User: The target is ribonuclease Rh from Rhizopus niveus: SSCSSTALSCSNSANSDTCCSPEYGLVVLNMQWAPGYGPDNAFTLHGLWPDKCSGAYAPSGGCDSNRASSSIASVIKSKDSSLYNSMLTYWPSNQGNNNVFWSHEWSKHGTCVSTYDPDCYDNYEEGEDIVDYFQKAMDLRSQYNVYKAFSSNGITPGGTYTATEMQSAIESYFGAKAKIDCSSGTLSDVALYFYVRGRDTYVITDALSTGSCSGDVEYPTK

The starting binder is a nanobody: QLQLVESGGGLVQAGGSLRLSCTASGSAALMGWFRQGPGKEREFVASIRVDNGRTYYVDSVKGRFTISRDNAKNTLYLQMNSLKSEDTAVYYCAALPLSRSDDGYHWGKGTRVTVSS

Here is the predicted structure of the unmutated complex.
């Protein structure tokens, strides 16, 4: 459908029509650095998570059980093979089953992107909402390329850097603070936060916290 | 499509000043300057957030370079003072667009700055 407002989500002027402004309007792009998975020079996706404007989570079981799916890989492959192939590279499961991983992300998080509800499409075709959700996450990963934010600031795999250095690199490169998480002193995740203008124009904003990394952070080669 | 056109590069003596300009043909979330010196990789110099004017600088230029933007003309500036030979590089205007299908920073063609001793 056509929307007449361009206001940001989570603002006082946000459109009350959930086709024109996301119901869960603080959206988190979570990316991971997982040695052994994906290219040696790229972060890979964990997910794109619509949260409440307060930072609280959307419903834990997803927002529409009728749209939940256990067949996401085959849906994407049949409707957009280019997207499917890109997801094999940049959204791999670390548990050996991409379909289970992507189906979980869709059912739990994708169904909560209100602007992709089937009723929001002029001529909805089954699976179009699924493709749009995964394509948006892939586009944001490419646009907000954390590997390049680090490398443009002299932070490369194989080194050890302070959490402050890593946070500053992302903030200067993207213009907003990130959440950076570590596992036992080793970089594991970077999350970027967005408000949404209209249906799906994502506008980066500060993360709600700096994350779990502190002091010296190992940034291993993949 | 976001198009970026730089100008203002040239030859200047150490200690001198130069002002770079970049005109953009579209909307961006963030605009900035990067540079590539001889035999080096392209590195971040400075950026400015379009919606609130917040600025960021690499440490080596803090206090010497000032980034600014004229909203009405959609033009980005880099005022470079107290130039050093180490500042010699091709300077690239860069913008992170608001477009839903863009692949990250868009780049200008670059403008050469040479600082002679």
């Amino acid at each position: 459908s056509s929307c007449s407002s361009t206001a940001l989500s989570c603002s006082n002027s946000a459109n009350s029509d959930t086709c024109c402004s996301p119901e869960y309007g603080l959206v988190v792009l979570n990316m991971q650095w997982a040695p052994g998975y994906g290219p040696d020079n790229a972060f890979t996706l964990h997910g794109l998570w619509p949260d409440k404007c307060s930072g609280a989570y959307a419903p834990s079981g997803g927002c529409d059980s009728n749209r939940a799916s256990s067949s996401i890989a085959s849906v994407i492959k049949s409707k957009d093979s280019s997207l499917y192939n890109s997801m094999l590279t940049y959204w791999p499961s670390n548990q050996g089953n991409n379909n289970v991983f992507w189906s979980h992300e869709w059912s739990k998080h994708g169904t909560c992107v209100s602007t992709y509800d089937p009723d929001c499409y002029d001529n909805y075709e089954e699976g179009e909402d699924i493709v749009d959700y995964f394509q948006k996450a892939m586009d944001l990963r490419s646009q907000y390329n954390v590997y390049k934010a680090f490398s443009s600031n002299g932070i490369t795999p194989g080194g050890t850097y302070t959490a402050t250095e890593m946070q500053s690199a992302i903030e200067s490169y993207f213009g907003a603070k990130a959440k950076i998480d570590c596992s036992s002193g080793t970089l594991s995740d970077v999350a970027l936060y967005f408000y949404v203008r209209g249906r799906d124009t994502y506008v980066i904003t500060d993360a709600l916290s700096t994350g779990s990394c502190s002091g010296d952070v190992e940034y291993p080669t993949k | 499509q976001l198009q970026l056109v730089e100008s203002g590069g040239g030859l200047v003596q150490a200690g001198g000043s130069l002002r770079l300009s970049c005109t953009a043909s579209g909307s961006a979330a963030l605009m900035g300057w990067f540079r590539q010196g001889p035999g080096k990789e392209r590195e971040f110099v400075a950026s400015i957030r379009v919606d609130n004017g917040r600025t960021y600088y690499v440490d080596s230029v803090k206090g010497r370079f000032t980034i600014s933007r004229d909203n009405a003309k959609n033009t980005l500036y880099l005022q470079m003072n107290s130039l050093k030979s180490e500042d010699t590089a091709v300077y690239y205007c860069a913008a992170l667009p608001l477009s839903r299908s863009d692949d990250g920073y868009h780049w200008g063609k670059g403008t050469r700055v040479t600082v002679s001793s």

Where do they meet?

Expert: The site centres on the target's helical residues Glu171 to Phe174 and the loop residue Gly175, flanked by a helix carrying Gln143 and a strand carrying Ile204. Numbering is sequential along each chain, with no antibody scheme. All structures and binding outcomes here are computed predictions, not measurements.

User: The first trial is L96K. Binder Leu96, in the CDR3 loop, rests against target Tyr144. How does this change rate for binding?

Expert: Harmful, the prediction says. The variant has no reliable placement on the target, so the lysine's contacts are unknown. A charged side chain may be a poor substitute for leucine's hydrophobic contact with the ring.

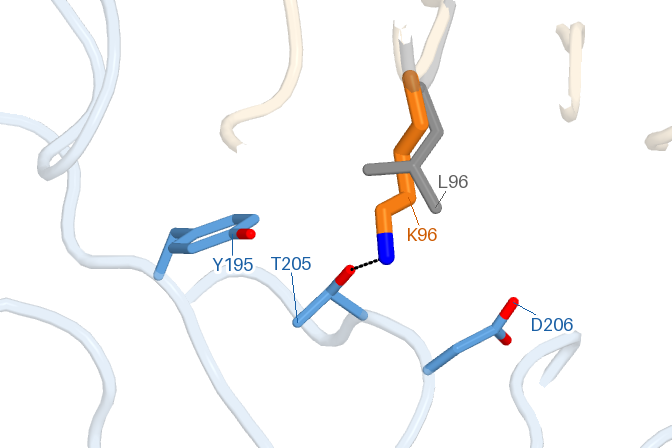
L96K is shown near target Tyr195, Thr205 and Asp206, with the old binder laid onto the new pose, the old side chain gray, the new one orange and target residues blue. These views use one predicted model apiece and draw its polar contacts as dashes; some don't hold up in repeat predictions, and the text doesn't count them.

User: How is binding affected by L96S, which puts a small polar residue at that same Tyr144 contact?

Expert: Negatively, as modelled, and the binder's position becomes uncertain. Since serine and lysine both fall behind, losing the leucine is a likelier explanation than charge alone.

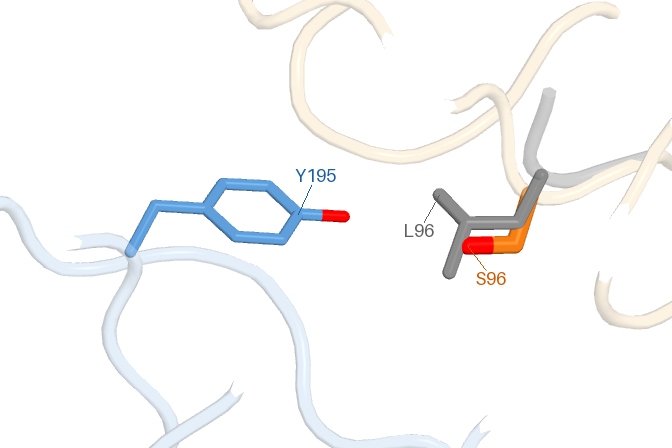
L96S is overlaid near target Tyr195.

User: Binder Arg49, in CDR2, hydrogen-bonds to the backbone of target Gly175 and Ile204 and lies against Ile204. Is R49N likely to make the binder stickier?

Expert: No, it is predicted to be less sticky. No clear binding arrangement emerges. Asparagine can donate hydrogen bonds, but it is probably too short to bridge the target's loop and strand.

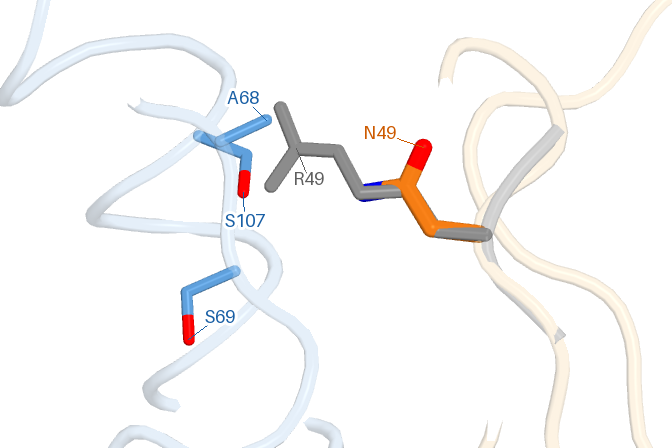
R49N is overlaid near target Ala68, Ser69 and Ser107.

User: Binder Tyr105, late in CDR3, presses against target Tyr173 and hydrogen-bonds to its backbone. Does Y105A reduce affinity?

Expert: Yes, it reduces the predicted affinity, and the complex is poorly defined. Alanine has neither the ring nor the hydroxyl, so it presumably gives up the packing and the hydrogen bond together.

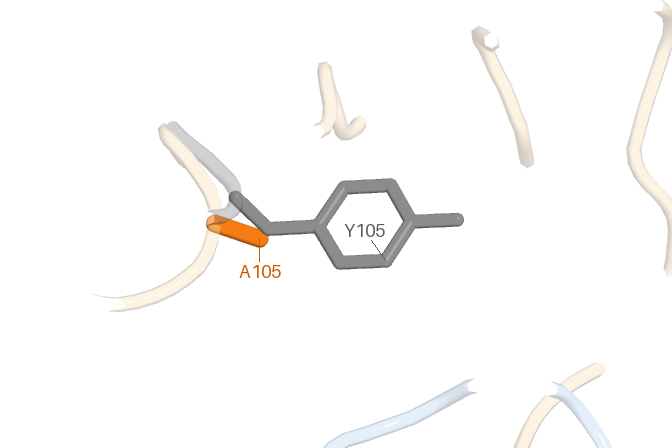
Y105A is overlaid, with no target residue close enough to draw.

User: Binder Ser47, at the edge of CDR2, hydrogen-bonds to the backbone of target Ser172. Where does S47L stand relative to the running best?

Expert: Behind it in predicted binding, with no dependable view of the new contacts. Leucine's side chain cannot form that bond and may be too bulky so near the target's helix.

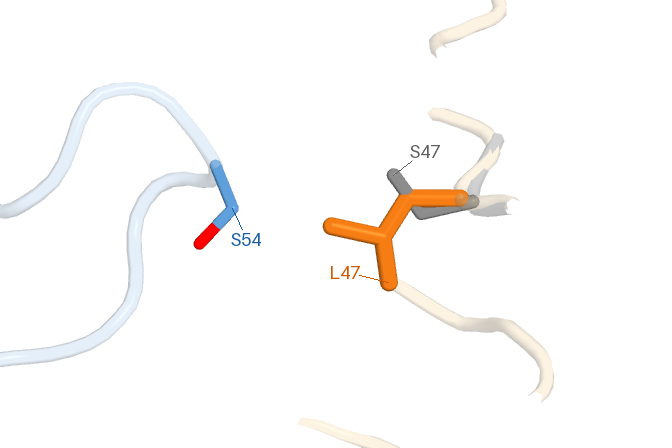
S47L is overlaid near target Ser54.

User: S47N keeps a polar group at that Ser172 contact. Would it bind more weakly than the running best, or more strongly?

Expert: More weakly, by the prediction, and again the docking is unsettled. Polarity alone seems insufficient, which suggests that serine's small size or the exact reach of its hydroxyl matters.

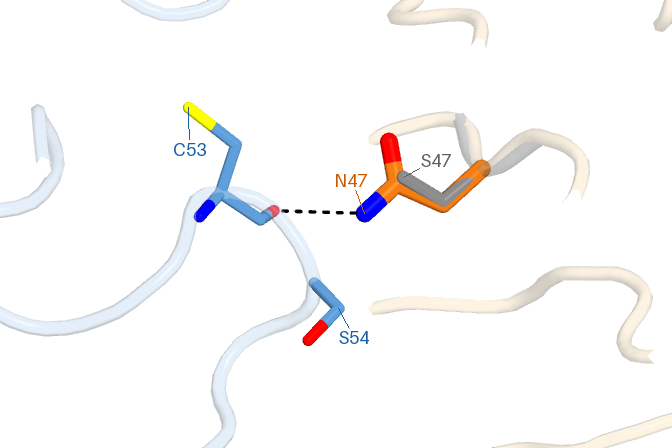
S47N is overlaid near target Cys53 and Ser54.

User: Rate R49W, which replaces the binder arginine reaching target Gly175 and Ile204 with a large aromatic residue.

Expert: Harmful to computed binding. The tryptophan cannot be placed with confidence. Taken with R49N, this suggests that the target's backbone suits arginine's long, flexible reach and spread of hydrogen-bond donors, which neither a short amide nor a rigid ring supplies.

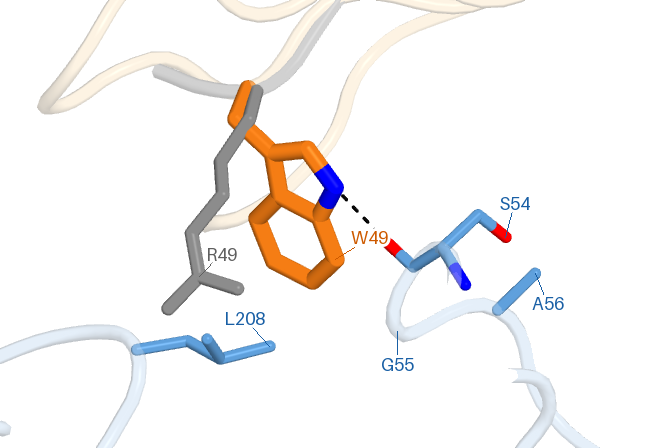
R49W is overlaid near target Ser54, Gly55, Ala56 and Leu208.

User: Binder Ser101, in CDR3, only grazes target Asp139. How is binding affected by S101R?

Expert: Negatively, in the prediction. Arginine could in principle pair with aspartate, but there is no trustworthy structure to support that. The serine's faint contact does not explain the loss.

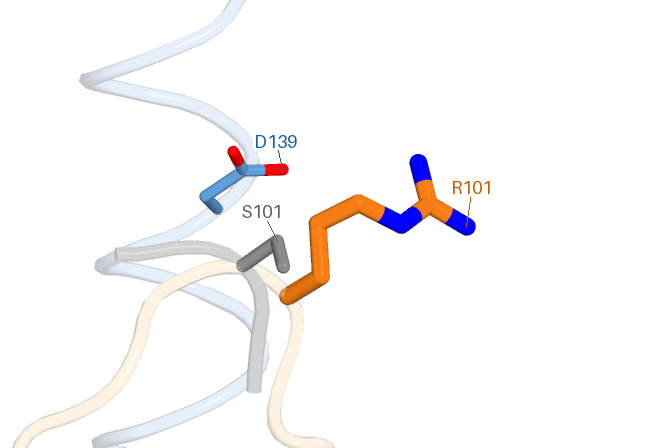
S101R is shown with target Asp139.

User: Is Y105V likely to make the binder stickier? It swaps the tyrosine on target Tyr173 for a branched hydrophobic residue.

Expert: No, it is expected to be less sticky, and its binding geometry is unresolved. Like alanine, valine lacks the ring and hydroxyl, so modest hydrophobic bulk apparently cannot stand in for tyrosine.

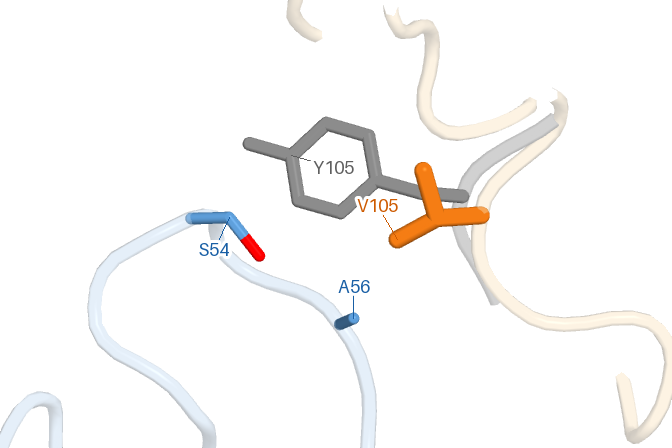
Y105V is overlaid near target Ser54 and Ala56.

User: Binder Leu98, in CDR3, brushes target Arg197, Thr201 and Val203. Does L98P reduce affinity?

Expert: Yes, it reduces the modelled affinity, leaving no convincing pose. Such light contacts explain little. The change puts a proline directly after binder Pro97, and consecutive prolines may restrict the loop to an unsuitable shape.

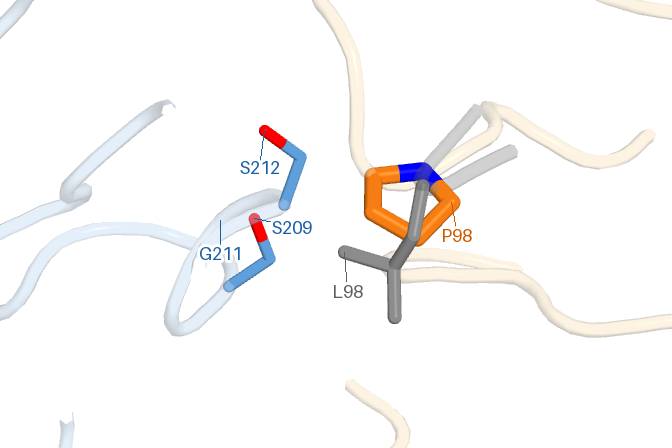
L98P is overlaid near target Ser209, Gly211 and Ser212.

User: L98H replaces that same lightly engaged leucine with a polar ring. Where does it stand against the running best?

Expert: Behind it, as computed. The histidine's partners are uncertain, and the contacts offer no clear cause.

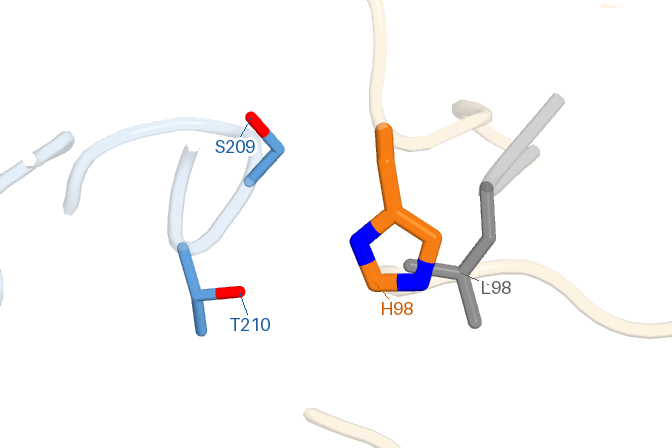
L98H is overlaid near target Ser209 and Thr210.

User: Binder Tyr56, just past CDR2, covers target Glu171, Ser172 and Gly175 and hydrogen-bonds to the Gly175 backbone. Would Y56N bind more weakly or more strongly?

Expert: More weakly is the expectation, with no well-defined complex. Asparagine probably lacks both the broad face to cover the end of that helix and the length to reach the backbone.

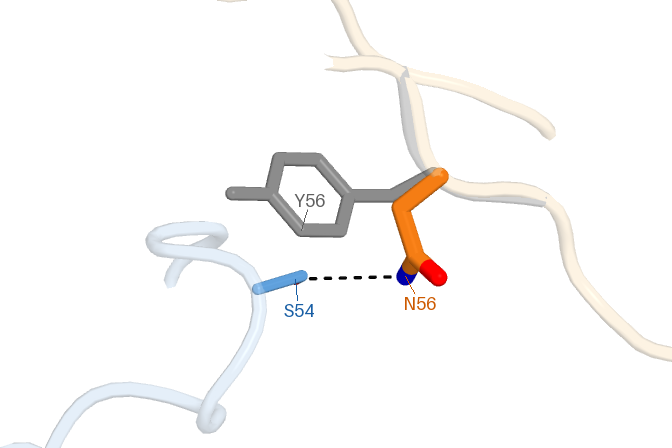
Y56N is overlaid near target Ser54.

User: Binder Gly104, in CDR3, sits just within reach of target Ser142 and Gln143. Rate G104T.

Expert: Harmful, according to the prediction, and the binder finds no definite seat. Threonine may crowd the target's helix, or the loop may need backbone angles that glycine adopts more easily.

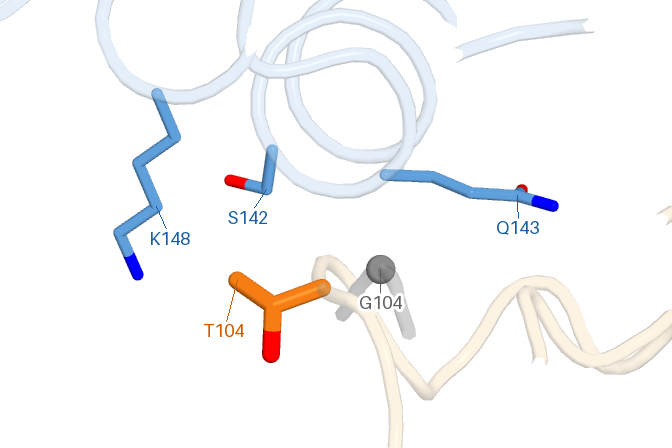
G104T is shown with target Ser142, Gln143 and Lys148.

User: Next door, binder Asp103 also skims target Ser142 and Gln143. How is binding affected by D103N?

Expert: It isn't, really: predicted binding is about the same. Asn103 makes no consistent target contact. Binder Asp102 gains contact with target Asp139, while binder Arg54 loses its salt bridge to target Asp206. The charge at position 103 seems to matter little in this design. The starting sequence remains the running best.

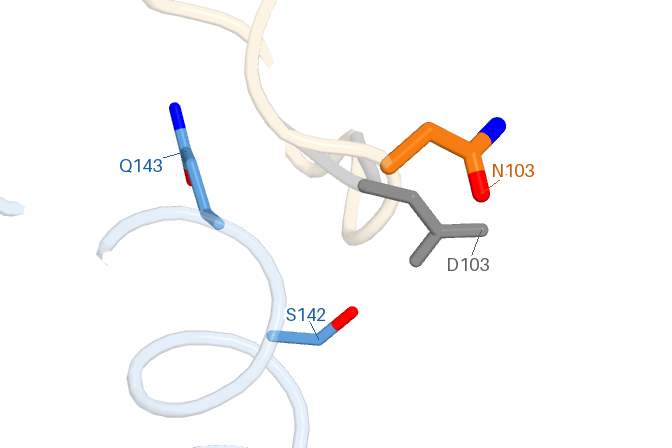
D103N is shown with target Ser142 and Gln143.

User: Binder Pro97, in CDR3, hydrogen-bonds through its backbone to target Gln143. Is P97T likely to make the binder stickier?

Expert: Yes, it is predicted to be stickier, and P97T is carried forward in the running best. Thr97 keeps the backbone bond to Gln143, while binder Leu96 shifts from target Tyr144 to Phe174. The threonine side chain adds no contact of its own, so the benefit may come from releasing proline's constraint and letting the loop settle differently.

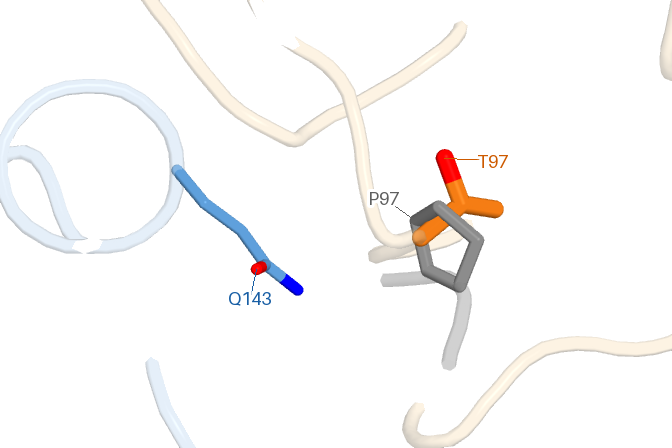
P97T is shown with target Gln143.

User: With Thr97 in place, binder Leu98 lies against target Gln143. Does L98P reduce affinity in this design?

Expert: No, it raises the predicted affinity, so L98P joins P97T in the running best. Pro98 itself only grazes Gln143, but binder Leu96 regains target Tyr144, and binder Gly104 forms a backbone-to-backbone hydrogen bond with target Ser142.

The same change is unfavorable after Pro97 and favorable after Thr97. A plausible reading is that a lone proline at 98 holds the loop in a useful shape that consecutive prolines prevent.

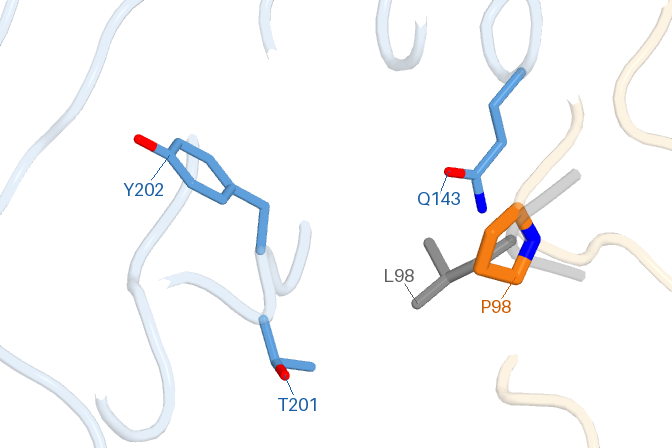
L98P is shown with target Gln143, Thr201 and Tyr202.

User: Binder Arg49 now lies against target Gly175 and Ile204 and still bonds to their backbone. Where does R49N stand relative to this running best?

Expert: Far behind it in predicted binding, with no reliable docking. The revised CDR3 does not make up for the shorter side chain, which supports the idea that Arg49 is an anchor in its own right.

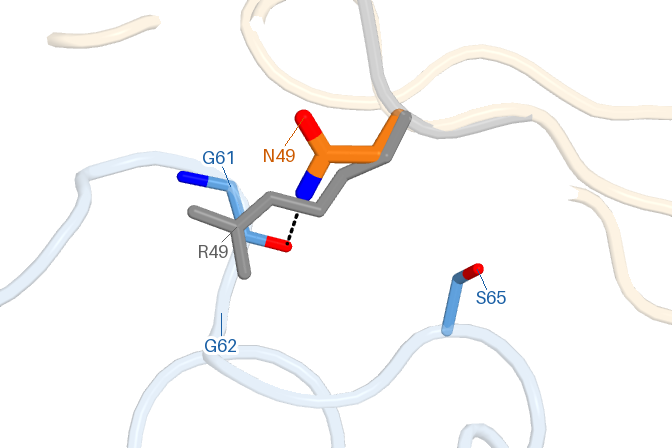
R49N is overlaid near target Gly61, Gly62 and Ser65.

User: Binder Leu30, in CDR1, nestles against target Phe174 and Gly175. Would L30Y bind more weakly than the running best, or more strongly?

Expert: Far more weakly, as modelled. Where the tyrosine would sit is unclear. Leucine probably fits closely against this patch, leaving too little room for a longer, rigid ring with a polar tip.

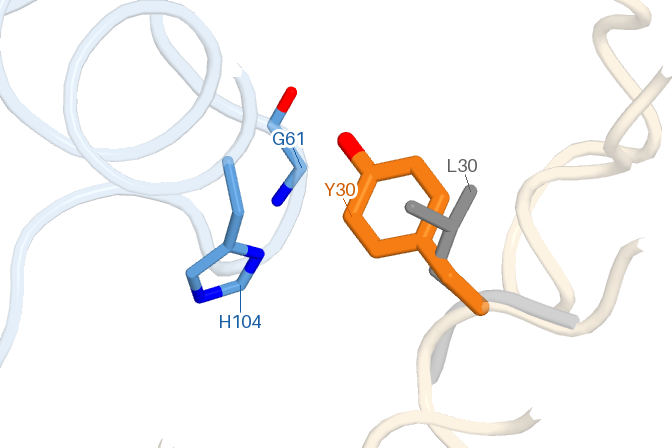
L30Y is overlaid near target Gly61 and His104.

User: In the running best, binder Arg100 in CDR3 touches target Gln135 and Asp139 and forms a salt bridge with Asp139. Rate R100N.

Expert: Strongly beneficial to predicted binding, and it is carried forward. Asn100 hydrogen-bonds to target Lys136 and Gln143 and to the backbone of Tyr202, and it fits against Leu140 and Tyr202. Its compact, neutral amide both donates and accepts hydrogen bonds, which probably suits a niche between helix and strand where arginine would be too long and would meet a lysine's positive charge.

Elsewhere, binder Phe44 gains packing against target Ser152, the backbone of binder Ser99 bonds to target Gln143, and binder Asp103 bonds to target Ser142. In exchange, the binder gives up Leu96's contact with target Phe174, Ser101's backbone bond to target Ser142 and Asp102's salt bridge to target Arg141. This wider rearrangement may contribute to the gain.

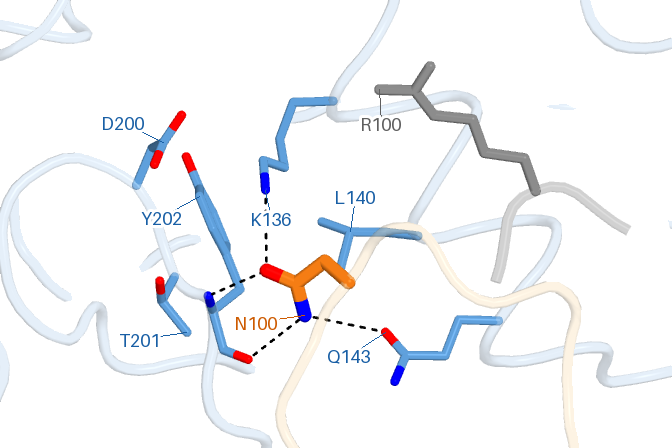
R100N is overlaid near target Lys136, Leu140, Gln143 and Asp200 to Tyr202.

User: Which design is best overall?

Expert: The one carrying P97T, L98P and R100N, which has a confidently modelled interface and is predicted to bind far better than the start.

Its sequence is: QLQLVESGGGLVQAGGSLRLSCTASGSAALMGWFRQGPGKEREFVASIRVDNGRTYYVDSVKGRFTISRDNAKNTLYLQMNSLKSEDTAVYYCAALTPSNSDDGYHWGKGTRVTVSS

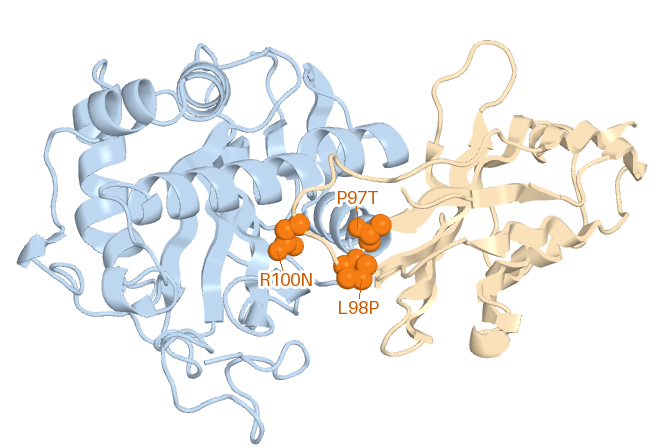
The whole final complex shows the target in pale blue and the binder in pale orange, with the side chains from P97T, L98P and R100N as orange spheres.

User: What does this target want from a binder?

Expert: Around target Glu171 to Gly175, the predictions favor close packing and hydrogen bonds to exposed backbone. On the binder, that means a small hydroxyl at Ser47, a long donor at Arg49, aromatic rings at Tyr56 and Tyr105, and an aliphatic side chain at Leu30. Every replacement tried at these positions fares worse, though the uncertain poses leave the reasons as inferences. Binder Phe34 and Phe44 add packing and Arg54 pairs with target Glu171, but no trial tests them.

Along the target's Ser142 and Gln143, the predictions favor a CDR3 shaped to offer its own backbone, with Thr97 followed by Pro98, and a short neutral amide at Asn100 reaching target Lys136, Gln143 and Tyr202. In the starting loop they disfavor lysine or serine at 96, histidine at 98, arginine at 101, threonine at 104, and prolines at both 97 and 98. Those preferences can depend on neighboring residues, so a loop change is best judged in the sequence that will carry it.